# Nanobody mutations at an acylphosphatase interface

Target, acylphosphatase from Bacteroidota: MKKTISIFVSGKVQGVCYRQSTKSRAIEFGITGFVQNLKNGNVHIIATGTDLQLSQLIEWCRHGPDAAIVQNVEVTEIPLQEFDSFKIIRF

Starting nanobody, numbered sequentially along the chain: EVQLLESGGGEVQPGGSLRLSCAASGFTGIVLSSSWYRQAPGKQREWVSTIYIDGRTEYAESVKGRFTISRDNAKNTLYLQMSSLRAEDTAVYYCAKLYYDPSLDDDEDDGYWGQGTLVTVKP

Predicted starting complex, target first:
Amino acid sequence: MKKTISIFVSGKVQGVCYRQSTKSRAIEFGITGFVQNLKNGNVHIIATGTDLQLSQLIEWCRHGPDAAIVQNVEVTEIPLQEFDSFKIIRF
Amino acid sequence: EVQLLESGGGEVQPGGSLRLSCAASGFTGIVLSSSWYRQAPGKQREWVSTIYIDGRTEYAESVKGRFTISRDNAKNTLYLQMSSLRAEDTAVYYCAKLYYDPSLDDDEDDGYWGQGTLVTVKP
Repeated sequence: MKKTISIFVSGKVQGVCYRQSTKSRAIEFGITGFVQNLKNGNVHIIATGTDLQLSQLIEWCRHGPDAAIVQNVEVTEIPLQEFDSFKIIRF
Repeated sequence: EVQLLESGGGEVQPGGSLRLSCAASGFTGIVLSSSWYRQAPGKQREWVSTIYIDGRTEYAESVKGRFTISRDNAKNTLYLQMSSLRAEDTAVYYCAKLYYDPSLDDDEDDGYWGQGTLVTVKP
């Protein structure tokens, strides 16, 4: 059964390849959704997958790529959303 | 065709309040976030506030405690409640929305913009 979660990651998480690494990990785990940088310096992820797939992504997010310094990972379940792929969102 | 139309701008005294609205039409898909931006004469457009798909809100430091973003999903309308207005808040205010569009590349801009509504805070 699939769920959708919203993840907010804070710390030194922009300018460190966090979005690109998240996309690679999400595809590896079989997760769809998106990742984006926020104006406040955080990274925001929307991810749809099974409990196991999502648990793998959440654990990855706590560490991130080597250059990242992750201070907090806040996870909230939201109503199910279906996505065709995992995408980096730019504005 | 996606269209965003802002309203509610006008002239106001310092310390006053205004409520901006952004009506959205032509949307077919997932709205990732909705935002307000503003551009004062001769300045670059600056971010004001965003409400995300999960309902979380964020604000530029210059407006925290004075502005409140909200939405009514049933009416496809975004709001900005502005209070304690100051001369430096004078600007054209723009509504922007991000859509999930899988046909766009990772390098492409996912945002749509309205035409803007003028807010003038008298000296």

All structures and binding effects described here are computed predictions, not laboratory measurements.

## The CDR3 loop

Q: The starting nanobody is the first incumbent, the design to beat. What does D101P do, given that its Asp101 only grazes target Lys87?

A: It is predicted to impair binding, and no reliable bound structure emerges. So faint a contact explains little, though proline may restrict the loop's shape.

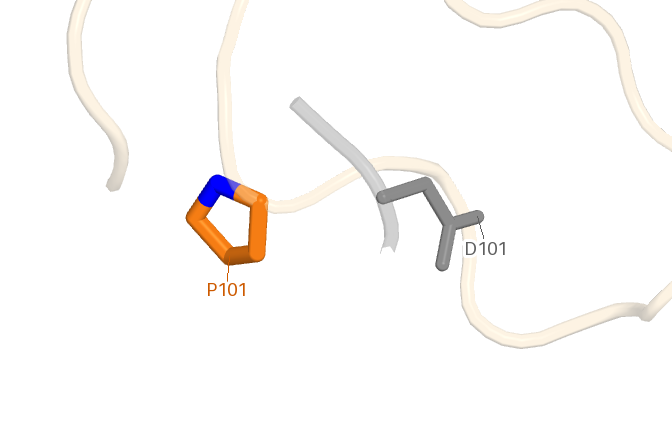
D101P, with no target residue near enough to draw; close-ups show old side chains in gray, new ones in orange and target residues in blue. Each close-up shows one of several predicted models, with close polar atoms joined by dashes; the discussion ignores those that don't recur across predictions.

Q: Binder Asp106 forms a salt bridge with target Lys23, rests against Ile88, and hydrogen-bonds with Ile88 and Arg90. How does D106Q fare?

A: Predicted binding is impaired. Glutamine's placement is uncertain, but a neutral amide cannot keep the salt bridge, which is the likely cost.

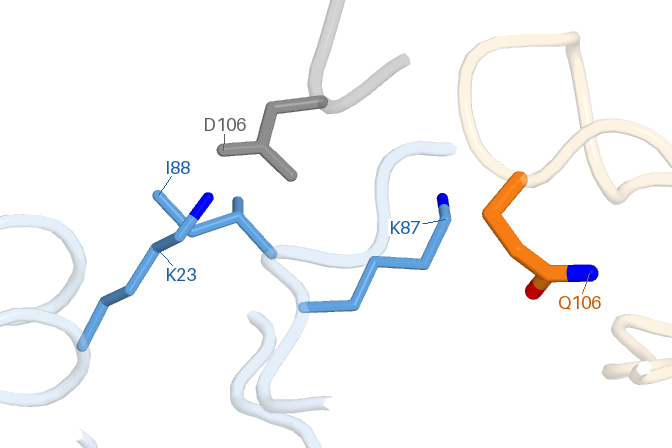
D106Q laid onto the incumbent's pose, beside target Lys23, Lys87 and Ile88.

## Contacts across the three CDRs

Q: In CDR2, Tyr52 lies against target Phe8, Leu38 and His44, while binder Arg56 touches Phe8 and pairs with Glu74. What follows from Y52R/R56N?

A: The pair is predicted to impair binding greatly, leaving no trustworthy pose. Aromatic packing on the target's strands and a salt bridge are probably both lost; their shares cannot be separated.

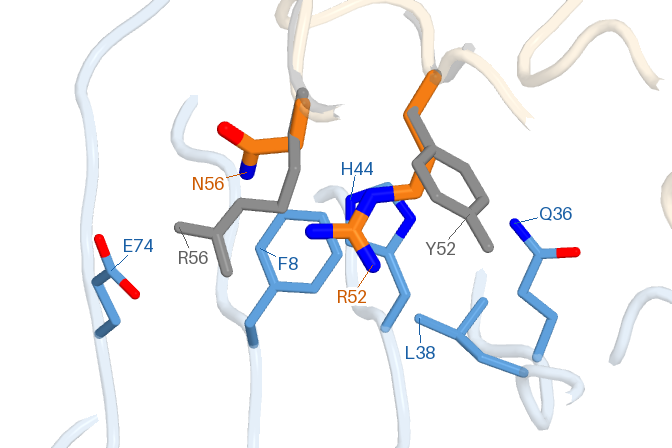
Y52R/R56N laid onto the incumbent's pose, near target Phe8, Leu38, His44 and Glu74.

Q: Binder Glu58 hydrogen-bonds to target Asn40. Binder Tyr100 meets target Phe83 and Lys87 and hydrogen-bonds to Ser85. What about E58T/Y100M?

A: A large impairment is predicted, with the new contacts unresolved. Methionine lacks tyrosine's ring and hydroxyl, and threonine may fall short of Asn40.

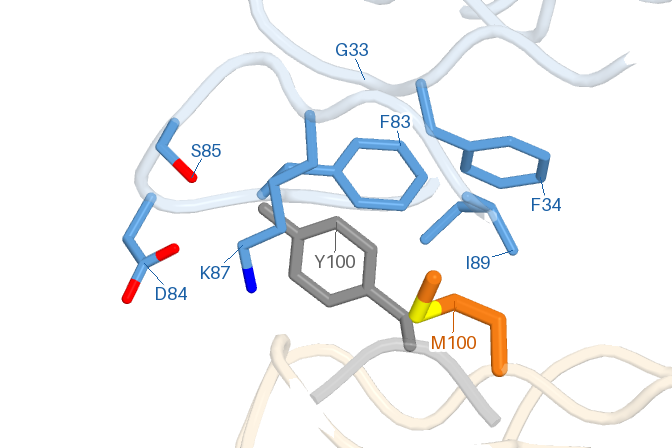
Y100M among target Phe34, Phe83, Ser85 and Lys87.

Q: Leu98 in CDR3 sits against target Ile89 and Phe91. What does L98Y do?

A: It is predicted to impair binding. No dependable pose shows why, but a bulkier, more polar side chain may crowd this hydrophobic patch.

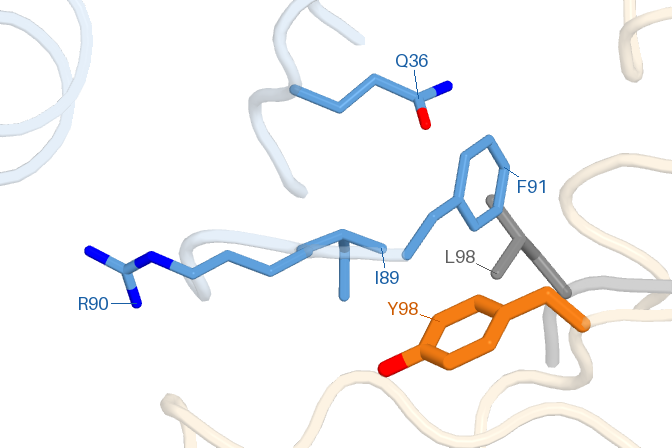
L98Y near target Gln36, Ile89, Arg90 and Phe91.

Q: Y100R/P102R replaces binder Tyr100, which contacts target Phe83, Ser85 and Lys87, and binder Pro102, which brushes Asp84 and Lys87. What is the effect?

A: Modelled binding is severely impaired, and the arrangement is uncertain. Besides removing the ring, the variant brings two positive charges that Lys87 could repel.

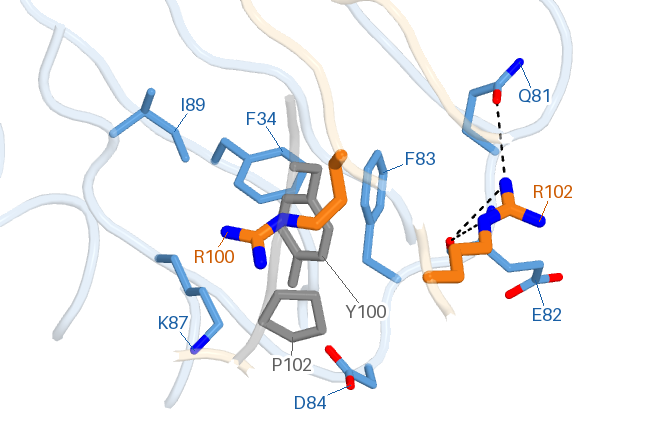
Y100R/P102R with target Phe83, Asp84 and Lys87.

Q: Binder Tyr52 covers target Phe8, Leu38 and His44, whereas binder Gly111 scarcely reaches Phe91. How does Y52Q/G111I compare with the incumbent?

A: It is predicted to impair binding sharply and cannot be placed reliably. Losing the ring would fit the earlier Tyr52 result, although replacing flexible glycine could also strain CDR3.

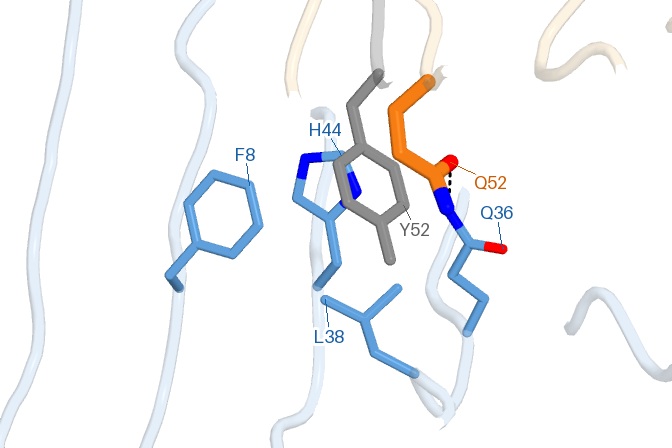
Y52Q facing target Phe8, Gln36, Leu38 and His44.

Q: Ile30 in CDR1 leans on target Phe83, and binder Pro102 lightly touches Asp84 and Lys87. What happens with I30R/P102D?

A: The prediction is impaired binding, without a clear pose. Arginine may suit the hydrophobic contact poorly, or the new aspartate may repel Asp84.

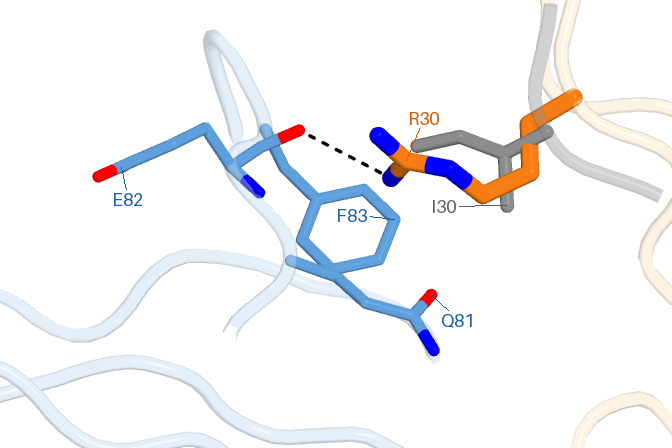
I30R beside target Gln81, Glu82 and Phe83.

Q: Binder Asp106 engages target Lys23, Ile88 and Arg90. What does D106A do?

A: It is predicted to impair binding, with the contacts again uncertain. Small alanine and larger glutamine both fall behind, suggesting that the negative charge facing the target's helix matters.

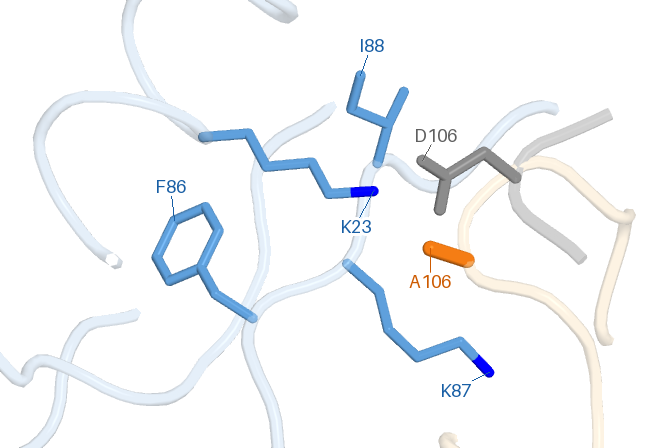
D106A near target Lys23, Lys87 and Ile88.

Q: How does Y100T fare, changing only the binder tyrosine that meets target Phe83, Ser85 and Lys87?

A: Predicted binding is greatly impaired, and no reliable complex results. This isolates Tyr100 as important, probably because it combines a broad ring with a far-reaching hydroxyl. The starting design remains the incumbent.

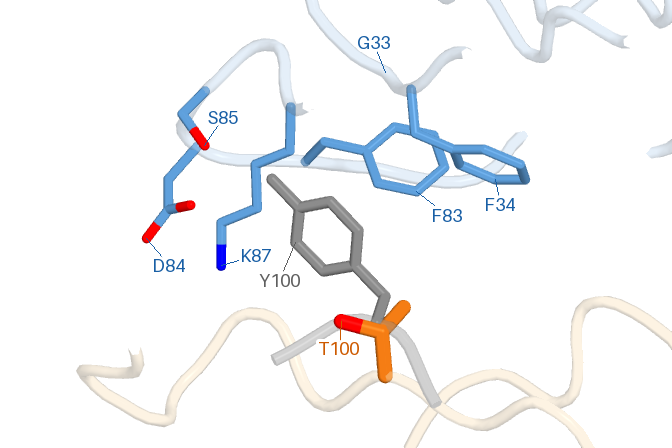
Y100T among target Phe34, Phe83, Ser85 and Lys87.

## Acidic side chains in CDR2 and CDR3

Q: Binder Glu58 hydrogen-bonds to target Asn40. Binder Asp110 forms a salt bridge with target Lys87, touches Ile89 and hydrogen-bonds to Arg90's backbone. What does E58D/D110N do?

A: It is predicted to improve binding and becomes the incumbent. Asp58 keeps the hydrogen bond and also packs against Asn40. Asn110 retains Ile89 and the backbone pairing with Arg90, but loses the salt bridge and a second bond to Arg90. The backbone of binder Asp101 gains a hydrogen bond to Lys87. A snugger fit at Asn40 may help, though neither mutation is tested alone.

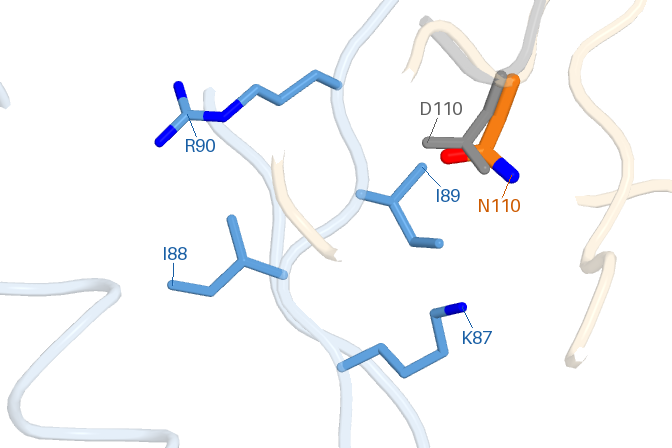
D110N alongside target Lys87, Ile88, Ile89 and Arg90.

Q: Binder Asp54 hydrogen-bonds to target Ser6 and touches Phe8, while binder Asp106 pairs with Lys23 and contacts Ile88 and Arg90. What about D54L/D106Q?

A: Binding is predicted to be heavily impaired, with no dependable pose. The drop exceeds that of D106Q in the starting design, hinting that losing the Ser6 bond adds a cost.

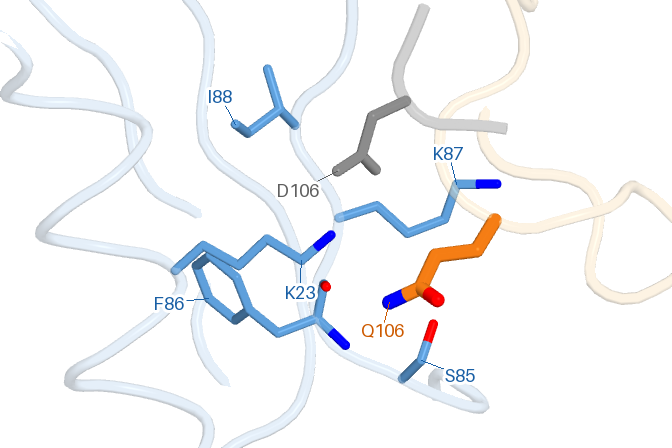
D106Q in this variant, laid onto the incumbent's pose near target Lys23, Lys87 and Ile88.

## The target's strands and their neighbors

Q: Leu32 in CDR1 contacts target Phe34 and Ile89. What is the effect of L32I?

A: Predicted binding improves, so L32I joins E58D/D110N in the incumbent. Ile32 keeps both partners, while binder Asp101 loses its bond to target Lys87. These contacts do not explain the gain; isoleucine's branching may simply fit better.

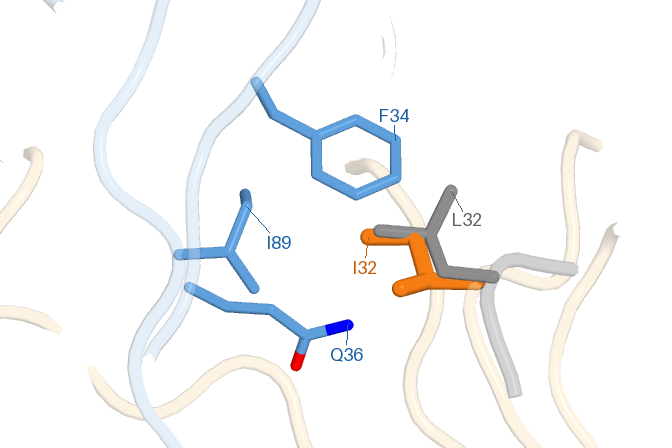
L32I with target Phe34, Gln36 and Ile89.

Q: D54L/G111T changes binder Asp54, on target Ser6 and Phe8, and binder Gly111, at the fringe of Phe91. How does it fare?

A: It is predicted to impair binding greatly. Leu54 touches target Ile78 instead, and Thr111 finds no stable partner. Binder Tyr52 loses Phe8, Asp58 its bond to target Asn40, and Tyr37 its contact with Phe91, although binder Tyr52, Tyr100 and Pro102 gain other contacts. Both D54L variants suggest that Asp54 anchors CDR2, but neither isolates it.

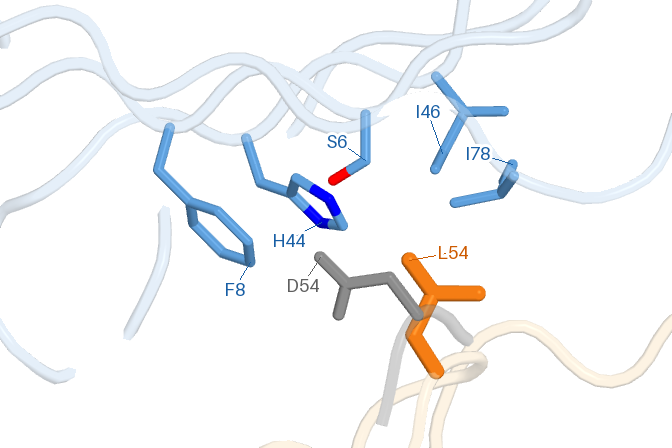
D54L near target Ser6, Phe8 and Ile78.

Q: The backbone of binder Leu104 hydrogen-bonds to target Lys87, and binder Asp106 holds Lys23 and Ile88. What follows from L104E/D106Y?

A: Computed binding is strongly impaired. Glu104 keeps the backbone bond and binder Asp101 regains its own, but Tyr106 only skims target Lys87 and Ile89. Binder Asn110 loses its Ile89 packing and backbone pairing with target Arg90. Removing the Lys23 salt bridge plausibly loosens this stretch of CDR3.

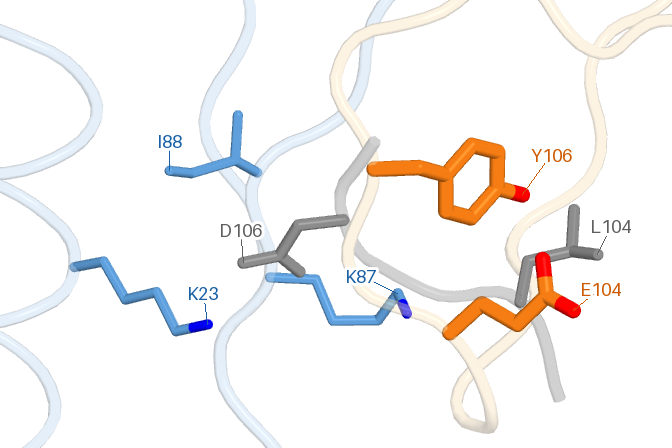
L104E/D106Y beside target Lys23, Lys87 and Ile88.

Q: Binder Ile53 touches target Ile46, and binder Leu98 touches Ile89 and Phe91. What does I53M/L98V do?

A: The pair is predicted to improve binding and is carried forward. Met53 reaches target Phe34 and Gln81 as well as Ile46, while Val98 keeps only Phe91. Binder Ile30 adds packing against Gln81, Tyr100 a hydrogen bond to target Ser85, and Asp106 a salt bridge to target Lys87. Long, flexible methionine may fill spare room while smaller valine lets CDR3 settle; either could be responsible.

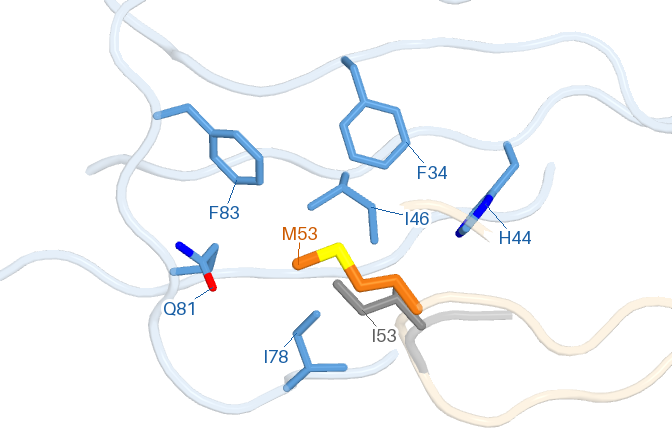
I53M among target Phe34, Ile46 and Gln81.

## The whole interface

The best design carries L32I/I53M/E58D/L98V/D110N and is predicted to bind far better than the start: EVQLLESGGGEVQPGGSLRLSCAASGFTGIVISSSWYRQAPGKQREWVSTIYMDGRTDYAESVKGRFTISRDNAKNTLYLQMSSLRAEDTAVYYCAKVYYDPSLDDDEDNGYWGQGTLVTVKP

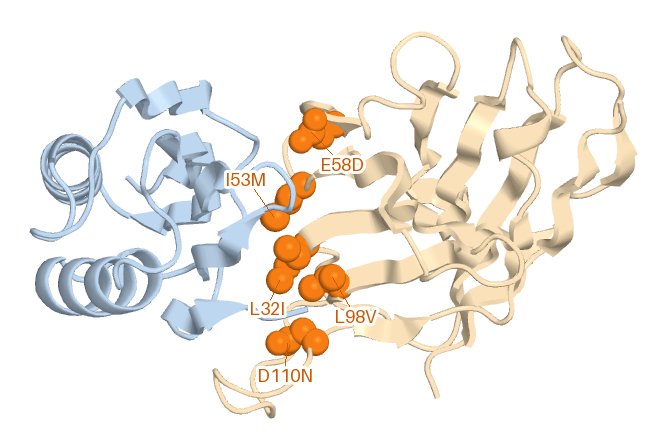
The final complex, with the target pale blue, the binder pale orange and the mutated side chains as orange spheres.

The predictions favor keeping binder Tyr100 against the target's Phe83 to Ser85 loop and a negative charge at binder position 106 facing target Lys23. Paired mutations also support an aromatic Tyr52, a hydrogen-bonding Asp54 and a positive Arg56 in the binder, facing target Phe8, Ser6 and Glu74 respectively.

Around these anchors, the favored binder presents hydrophobic Ile30, Ile32, Met53 and Val98 to target Phe83, Phe34, Ile46, Ile89 and Phe91. It places a short Asp58 at target Asn40 and a neutral Asn110 along target Arg90, though only Ile32 among the retained mutations has independent support. The predictions disfavor proline at binder position 101, tyrosine at 98, neutral replacements at 106, and variants that remove either tyrosine at 52 or 100 or put leucine at 54.